# Mutating a helical minibinder against the autoproteolytic subunit of DNA polymerase V

A tryptophan on a β-strand was the most distinctive residue of this site, with side chains from two binder helices gathered around it. It belonged to the target, the autoproteolytic subunit of bacterial DNA polymerase V, an error-prone enzyme that copies past DNA damage. The binder was a three-helix miniprotein of 79 residues.

Target sequence: MPRGGARLGAGRPKGQGKYREPTKPIRIPESLLGGVMEFISTEGYNLPLYSCAVQAGFPSPADDHIEGKLDLNKYLIKHPTATFFVRAAGDSMVNAGIHSGDILVVDRSLEAKHGKIVIAAVDGQLTVKRLHKSKKDTYLMPENDNFEPIKFEENSEVVIWGVVTNVLHQV

Starting binder: SEAETALRAYTAVADLLELAAEIQRLGSPEEKAEMRAIADRHFDRRERAESYAEMEREITEGIRQLEALLRRVRERLAQ

Modelled complex:
Amino acid sequence: MPRGGARLGAGRPKGQGKYREPTKPIRIPESLLGGVMEFISTEGYNLPLYSCAVQAGFPSPADDHIEGKLDLNKYLIKHPTATFFVRAAGDSMVNAGIHSGDILVVDRSLEAKHGKIVIAAVDGQLTVKRLHKSKKDTYLMPENDNFEPIKFEENSEVVIWGVVTNVLHQV
Amino acid sequence: SEAETALRAYTAVADLLELAAEIQRLGSPEEKAEMRAIADRHFDRRERAESYAEMEREITEGIRQLEALLRRVRERLAQ
């Protein structure tokens, strides 16, 4: 709905603005402006996702394999207010594909069940480990044979802060 | 900017957790319980936040409270 007193399209030539296409003025509550502007800016990240593997040396028509559109923020961040990011350090998880410098997506809303990779504090330092939890034992397990498991004991100062859902590895 | 606020809302949590880890290592049982109460309260408020700015503010305030607690822990240990 255009503003009263103004012609539709008044002010700027069509297709010359930030968006390189015609625009229309709208009225929205001021408290929603930030969210609307964020939505507009993120539409440029809704990119095609291909449904089959790309193999080196074999041409493939890209349009025949488009599965849909993907916004990585929506894909990776299932629970935005319960999610945070940390950088991995060290080599204790290399056999799980986690390398020093990787960005870990951590979700506090998920229950830390057996087999989950978790962020924990051990001896004053944050660490990433796989949780081993059974009726008998609870351990923080490295994914590297050169590192030792950490057993949960009453005198152990281990706190679990969240479950790792994704690893972002830059090549 | 809005993008910078969003980034801080997600990345500043690591700073809070590093403080919590140090208090967990050094603190008395009472100080560890206070750390857990501070962290849980600000995470809970962050989960109910309606904007990235609110998320960032909760983590920033949690950091300030944990910094104050860690100073008290270190003063106690220096006696």

That tryptophan, Trp161, shared the target's strand surface with Phe84, Phe85 and Leu126, beside a short helix running from Pro80 to Ala82. Each step below made one mutation in the binder and was compared with the parent, meaning the best design up to that point. Every structure and binding effect described here was predicted by computer, not measured.

## Phenylalanine in place of Tyr10

In helix 1 of the binder, Tyr10 rested against the target's Ile77, Thr83 and Phe85, and its backbone hydrogen-bonded to that of Phe85. Phenylalanine in its place was predicted to be helpful, and this variant became the parent.

The new ring kept those interactions and also reached the target's Pro80 and Phe84. Losing the hydroxyl probably let it settle more fully into a largely nonpolar patch.

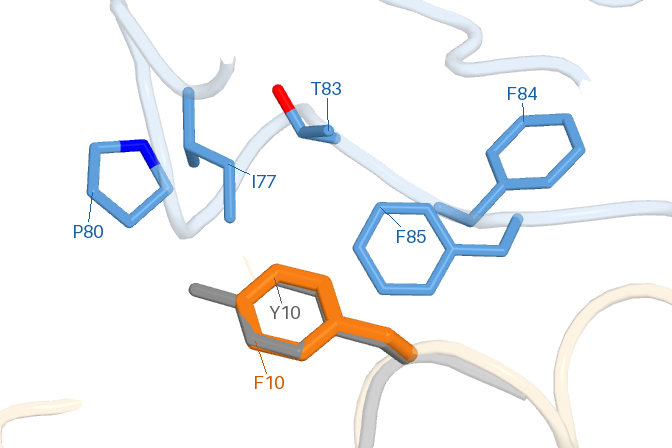
Phenylalanine (orange) in place of Tyr10 (gray), with the target's Ile77, Pro80, Thr83, Phe84 and Phe85 in blue. Throughout, dashed lines are the polar contacts of just the one model drawn; the text goes by what most predictions agree on, which may be fewer bonds.

## Isoleucine in place of Leu17

This step put isoleucine in place of Leu17, a helix 1 residue touching the target's Phe84, Leu126 and Trp161. The mutation was computed to be unfavorable and was dropped.

Isoleucine met the same partners, and the binder's Gln24 even gained a contact with the target's Glu157, so the contacts did not explain the loss. A β-branched side chain may have suited the helix less well.

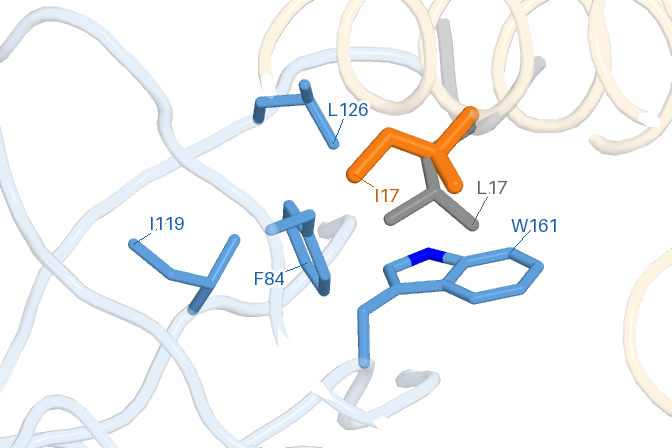
Isoleucine in place of Leu17, near the target's Phe84, Ile119, Leu126 and Trp161.

## Tryptophan in place of Phe43

Phe43, on binder helix 2, lay against the target's Arg108 and Trp161. With tryptophan there, the design was expected to be a much weaker binder, so phenylalanine stayed.

The variant could not be placed reliably on the target. The double ring may have been too bulky for the space.

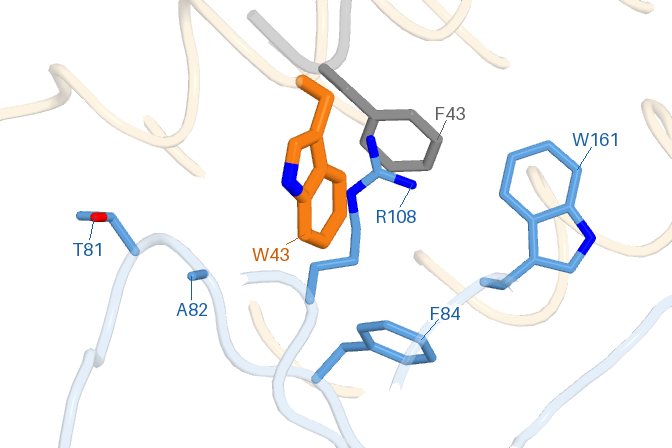
Tryptophan in place of Phe43, with target residues including Phe84, Arg108 and Trp161.

## Methionine in place of Arg46

From helix 2, the binder's Arg46 hydrogen-bonded to the target backbone at Thr81 and Thr83. Methionine in its place was predicted to be very harmful and was not kept.

No dependable model of the complex emerged. Methionine is long and flexible but cannot donate side-chain hydrogen bonds, so the mutation probably removed a polar anchor.

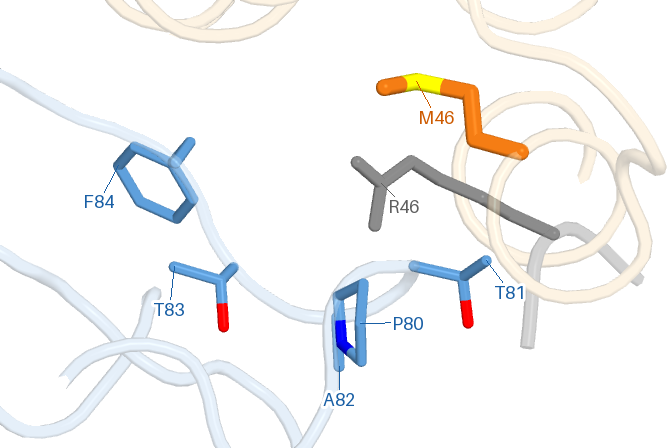
Methionine in place of Arg46, beside the target segment from Pro80 to Phe84.

## Methionine in place of Phe43

Here methionine replaced the binder's Phe43, the ring next to the target's Arg108 and Trp161. The change was computed to be strongly unfavorable, and the parent stood.

Methionine still touched Arg108 and picked up the target's Phe84, but it lost Trp161. A flexible chain was apparently a poor substitute for a flat aromatic face.

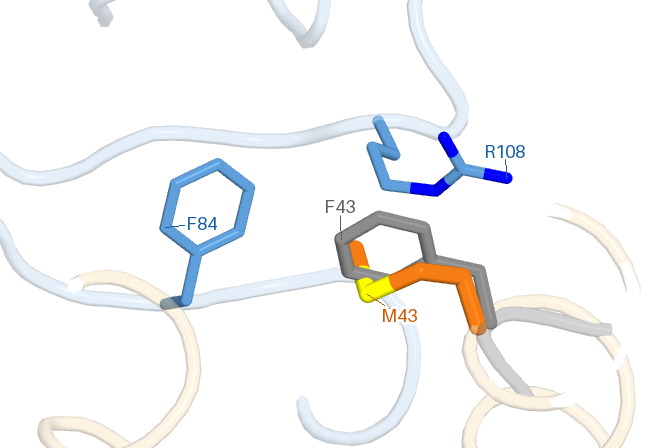
Methionine in place of Phe43 near the target's Phe84 and Arg108, with the old binder overlaid on the new pose.

## Glycine in place of Glu47

In the parent, Glu47 of helix 2 touched the target's Ala82, formed a salt bridge with Arg108 and hydrogen-bonded through its backbone to Thr81. The glycine variant was expected to bind far more weakly and was discarded.

Its position on the target was uncertain. Glycine cannot form the salt bridge and tends to loosen helices, and either effect could have contributed.

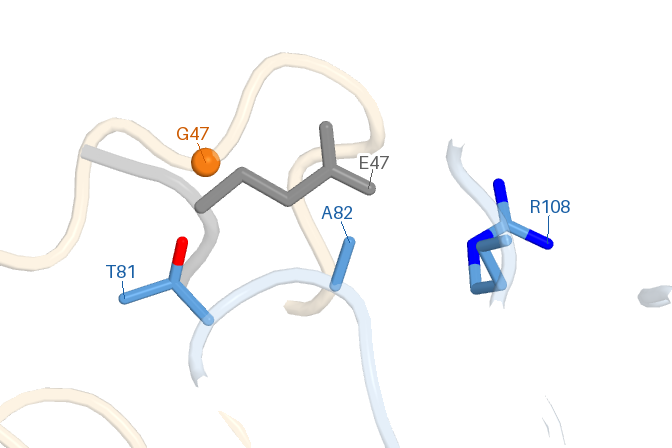
Glycine in place of Glu47, superimposed on the parent's pose beside the target's Thr81, Ala82 and Arg108.

## Tryptophan in place of Ala20

Ala20 of binder helix 1 only grazed the target's Trp161. Putting tryptophan there was predicted to do great harm, and alanine was retained.

The prediction gave no trustworthy bound arrangement. Alanine's light contact need not have meant spare room, and the large ring probably crowded the interface.

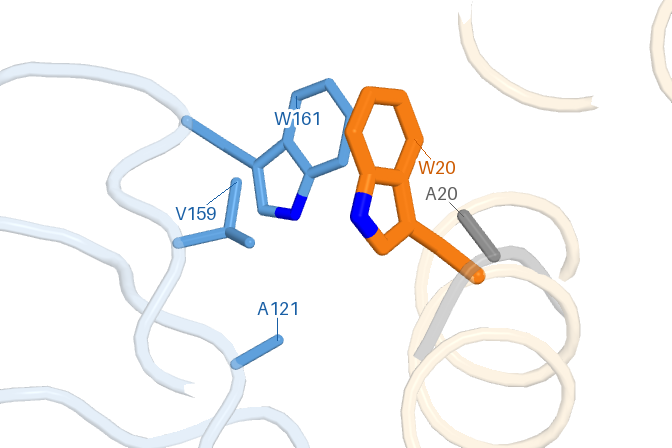
Tryptophan in place of Ala20, superimposed on the parent's pose near the target's Ala121, Val159 and Trp161.

## Arginine in place of Met55

On helix 3, the binder's Met55 leaned against the target's Thr81. Arginine at this position was computed to be highly unfavorable and was not carried forward.

It still reached Thr81, but the binder shifted, and its Phe10 lost the backbone hydrogen bond to the target's Phe85. Accommodating the charged group may thus have disturbed an anchor on another helix.

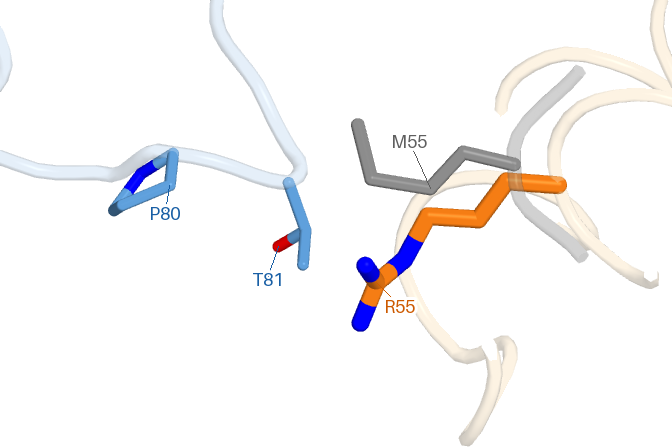
Arginine in place of Met55, next to the target's Pro80 and Thr81.

## Tyrosine in place of Phe43

Tyrosine in place of the binder's Phe43 added a hydroxyl to the ring that met the target's Arg108 and Trp161. The result was expected to be a far weaker binder, leaving the parent unchanged.

No reliable binding mode was found. Together with the tryptophan and methionine variants, this suggested a snug site that suited an aromatic ring without extra bulk or a polar tip.

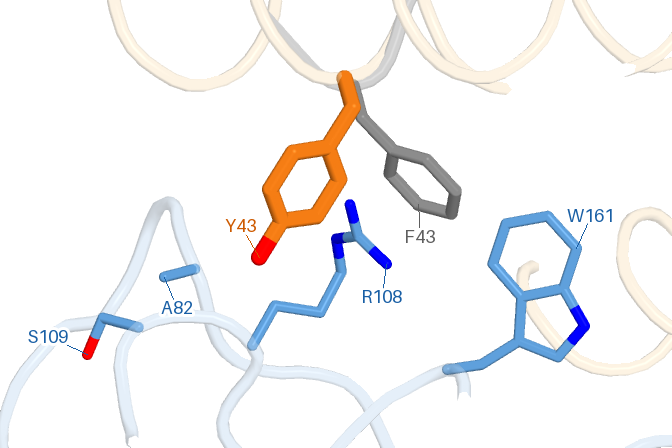
Tyrosine in place of Phe43, superimposed on the parent's pose with the target's Ala82, Arg108, Ser109 and Trp161.

## Glycine in place of Arg36

Arg36 of binder helix 2 lay against the target's Val159 in the parent. Replacing it with glycine was predicted to be harmful, so arginine remained.

Glycine made no consistent contact with the target. The cost could have come from lost packing, a less stable helix or both.

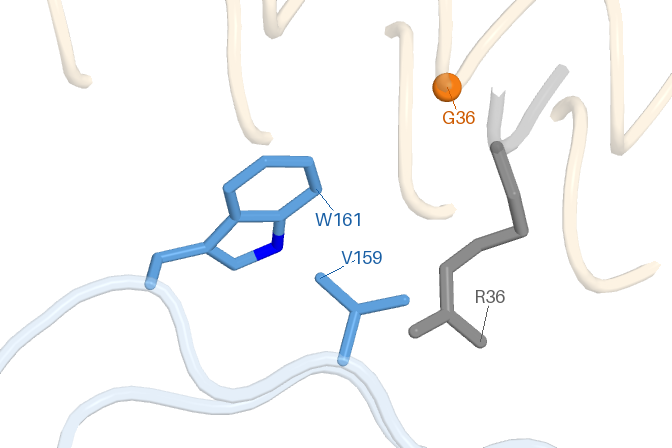
Glycine in place of Arg36, near the target's Val159 and Trp161.

## Serine in place of Thr11

The binder's Thr11, in helix 1, sat against the target's Phe85. Serine, which is smaller by a methyl group, was computed to be very unfavorable and was rejected.

It only brushed Phe85. The methyl probably supplied useful nonpolar contact, although that alone hardly explained so large an effect.

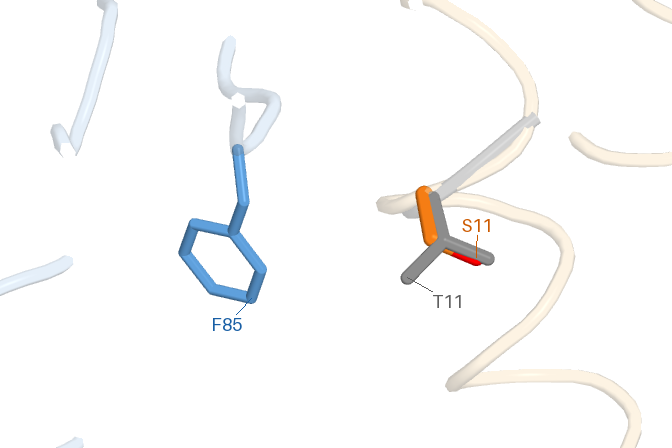
Serine in place of Thr11 beside the target's Phe85, with the old binder overlaid on the new pose.

## Valine in place of Phe10

The binder's Phe10 nestled among the target's Ile77, Pro80, Thr83, Phe84 and Phe85, with a backbone hydrogen bond to Phe85. Valine in its place was expected to give a weaker binder, and phenylalanine was kept.

Valine touched only Phe85, and the hydrogen bond was gone. It seemed too short to span the patch that tyrosine and phenylalanine had covered.

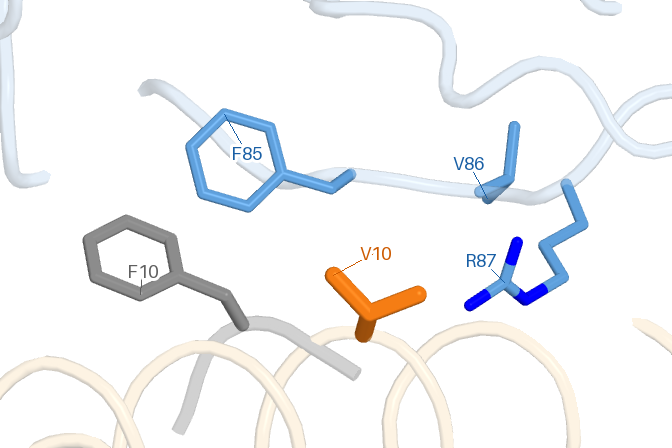
Valine in place of Phe10 near the target's Phe85, Val86 and Arg87, with the old binder overlaid on the new pose.

## Tryptophan in place of Thr11

This step put tryptophan in place of the binder's Thr11, whose partner on the target was Phe85. The mutation was predicted to be helpful and joined Phe10 in the new parent.

Tryptophan kept Phe85 and extended over the target's Val86, Arg87 and Ile103. Its broad ring likely buried strand surface that threonine could not reach, and such rings sit well against both aliphatic side chains and arginine.

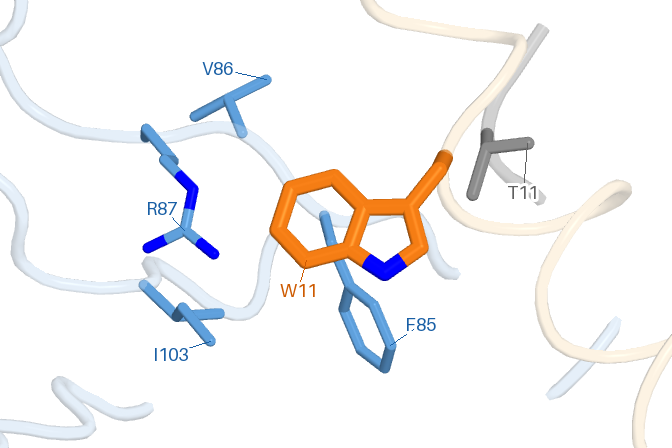
Tryptophan in place of Thr11, with the target's Phe85, Val86, Arg87 and Ile103.

## Methionine in place of Gln24

Near the end of helix 1, the binder's Gln24 touched the target's Gly124 and hydrogen-bonded to the backbone of Glu157. Methionine there was computed to be favorable and was carried forward with Phe10 and Trp11.

It gave up the hydrogen bond but fitted against the target's Ala121, Gly124, Glu157 and Val159, while the binder's Arg36 regained contact with Val159. The added nonpolar packing probably outweighed a bond for which water could compete.

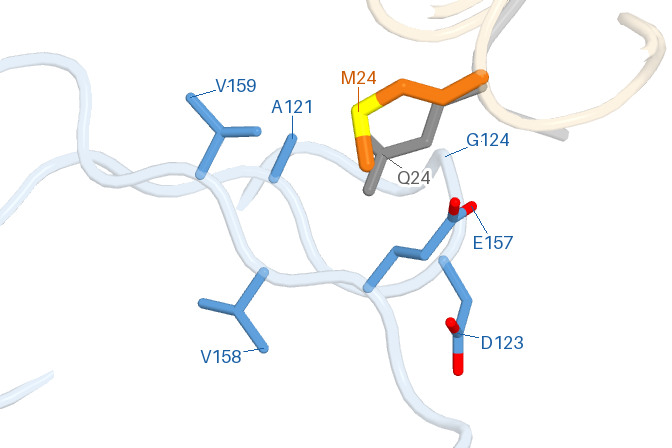
Methionine in place of Gln24, among target residues including Ala121, Gly124, Glu157 and Val159.

## Glycine in place of Ala14

Ala14 of binder helix 1 made only faint contact with the target's Phe85 and Val86. Glycine in its place was predicted to be harmless but no real help, so the parent kept alanine.

Glycine stayed in slight contact with Val86. The methyl group apparently contributed little here.

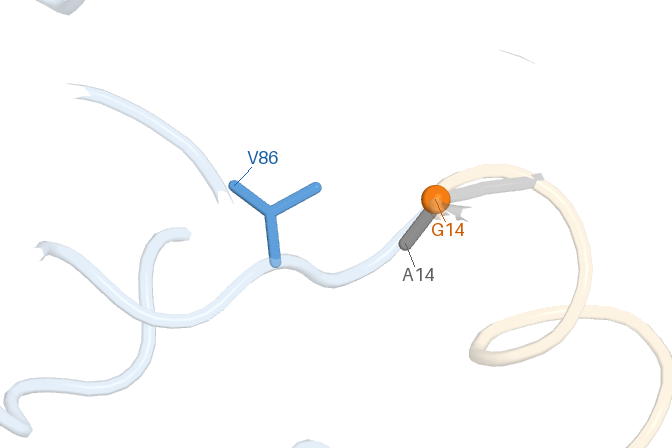
Glycine in place of Ala14 near the target's Val86, with the old binder overlaid on the new pose.

## Glutamate in place of Trp11

Glutamate next replaced the binder's Trp11, which covered the target's Phe85, Val86, Arg87 and Ile103. This variant was expected to be a much weaker binder and was set aside.

Glutamate found no lasting partner on the target, not even Arg87. The patch probably called for nonpolar coverage more than for an opposite charge.

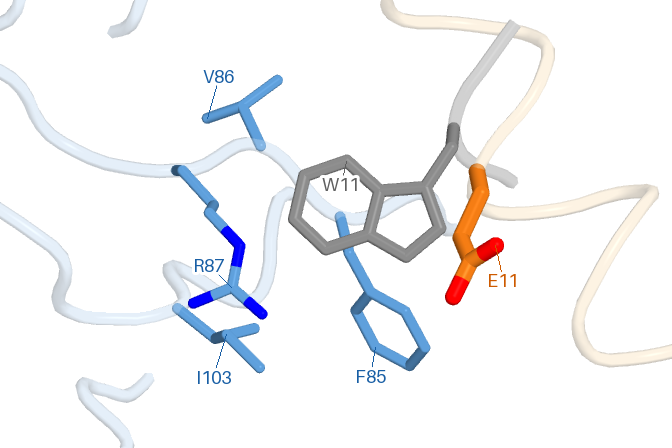
Glutamate in place of Trp11, with the target's Phe85, Val86, Arg87 and Ile103.

## Serine in place of Trp11

Serine was also tried in place of the binder's Trp11, over the same target patch of Phe85, Val86, Arg87 and Ile103. It was computed to be unfavorable, and tryptophan stayed.

Only a glancing contact with Phe85 remained. This fitted the other variants at the position, where more nonpolar surface appeared to help.

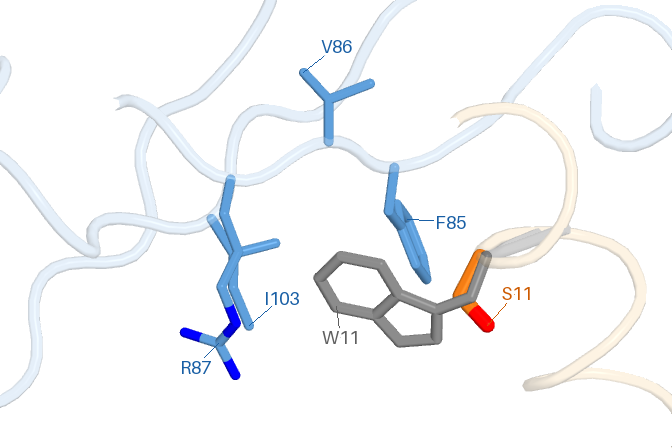
Serine in place of Trp11, with the target's Phe85, Val86, Arg87 and Ile103.

## The design with Phe10, Trp11 and Met24

The best design overall carried phenylalanine in place of Tyr10, tryptophan in place of Thr11 and methionine in place of Gln24. It was expected to be a much stronger binder than the starting design, and its interface was modelled with confidence.

Final binder: SEAETALRAFWAVADLLELAAEIMRLGSPEEKAEMRAIADRHFDRRERAESYAEMEREITEGIRQLEALLRRVRERLAQ

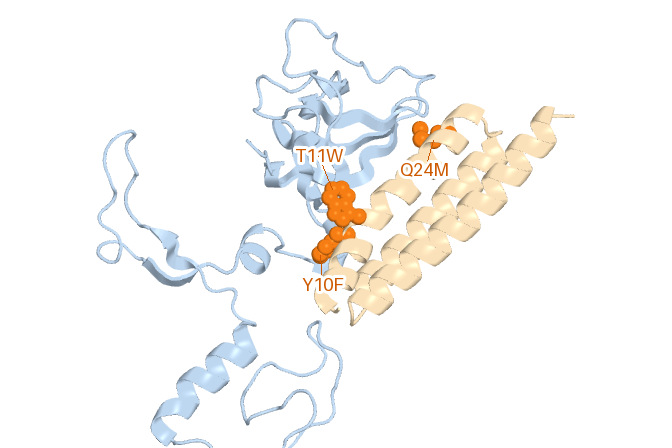
The whole final complex, with the target in pale blue, the binder in pale orange and the mutated Phe10, Trp11 and Met24 side chains as orange spheres.

## What this target wanted from a binder

Along helix 1, the predictions favored broad nonpolar coverage. That meant phenylalanine at binder position 10 for the target patch around Ile77 and Phe84, with its backbone bonded to Phe85, and tryptophan at 11 to reach across to Arg87 and Ile103. Leucine was preferred to isoleucine at 17, beside the target's Trp161, and methionine to glutamine at 24, against Ala121 and Val159.

On the other helices, they favored keeping the existing chemistry. The binder's Phe43 supplied a plain aromatic ring against the target's Arg108 and Trp161, Arg46 donated hydrogen bonds to the target backbone, and Glu47 paired with Arg108. The binder's Arg36 and Met55 added packing against the target's Val159 and Thr81, respectively.

The predictions argued against tryptophan at binder position 20, a larger, more polar or nonaromatic residue at 43, loss of the hydrogen-bond donor at 46, glycine at 36 or 47, and arginine at 55. They also disfavored small side chains at 10 and 11 and a negative charge at 11. Extra bulk was predicted to help over the target's strand surface near Phe85, whereas around Trp161 the starting side chains fared better than every replacement tried.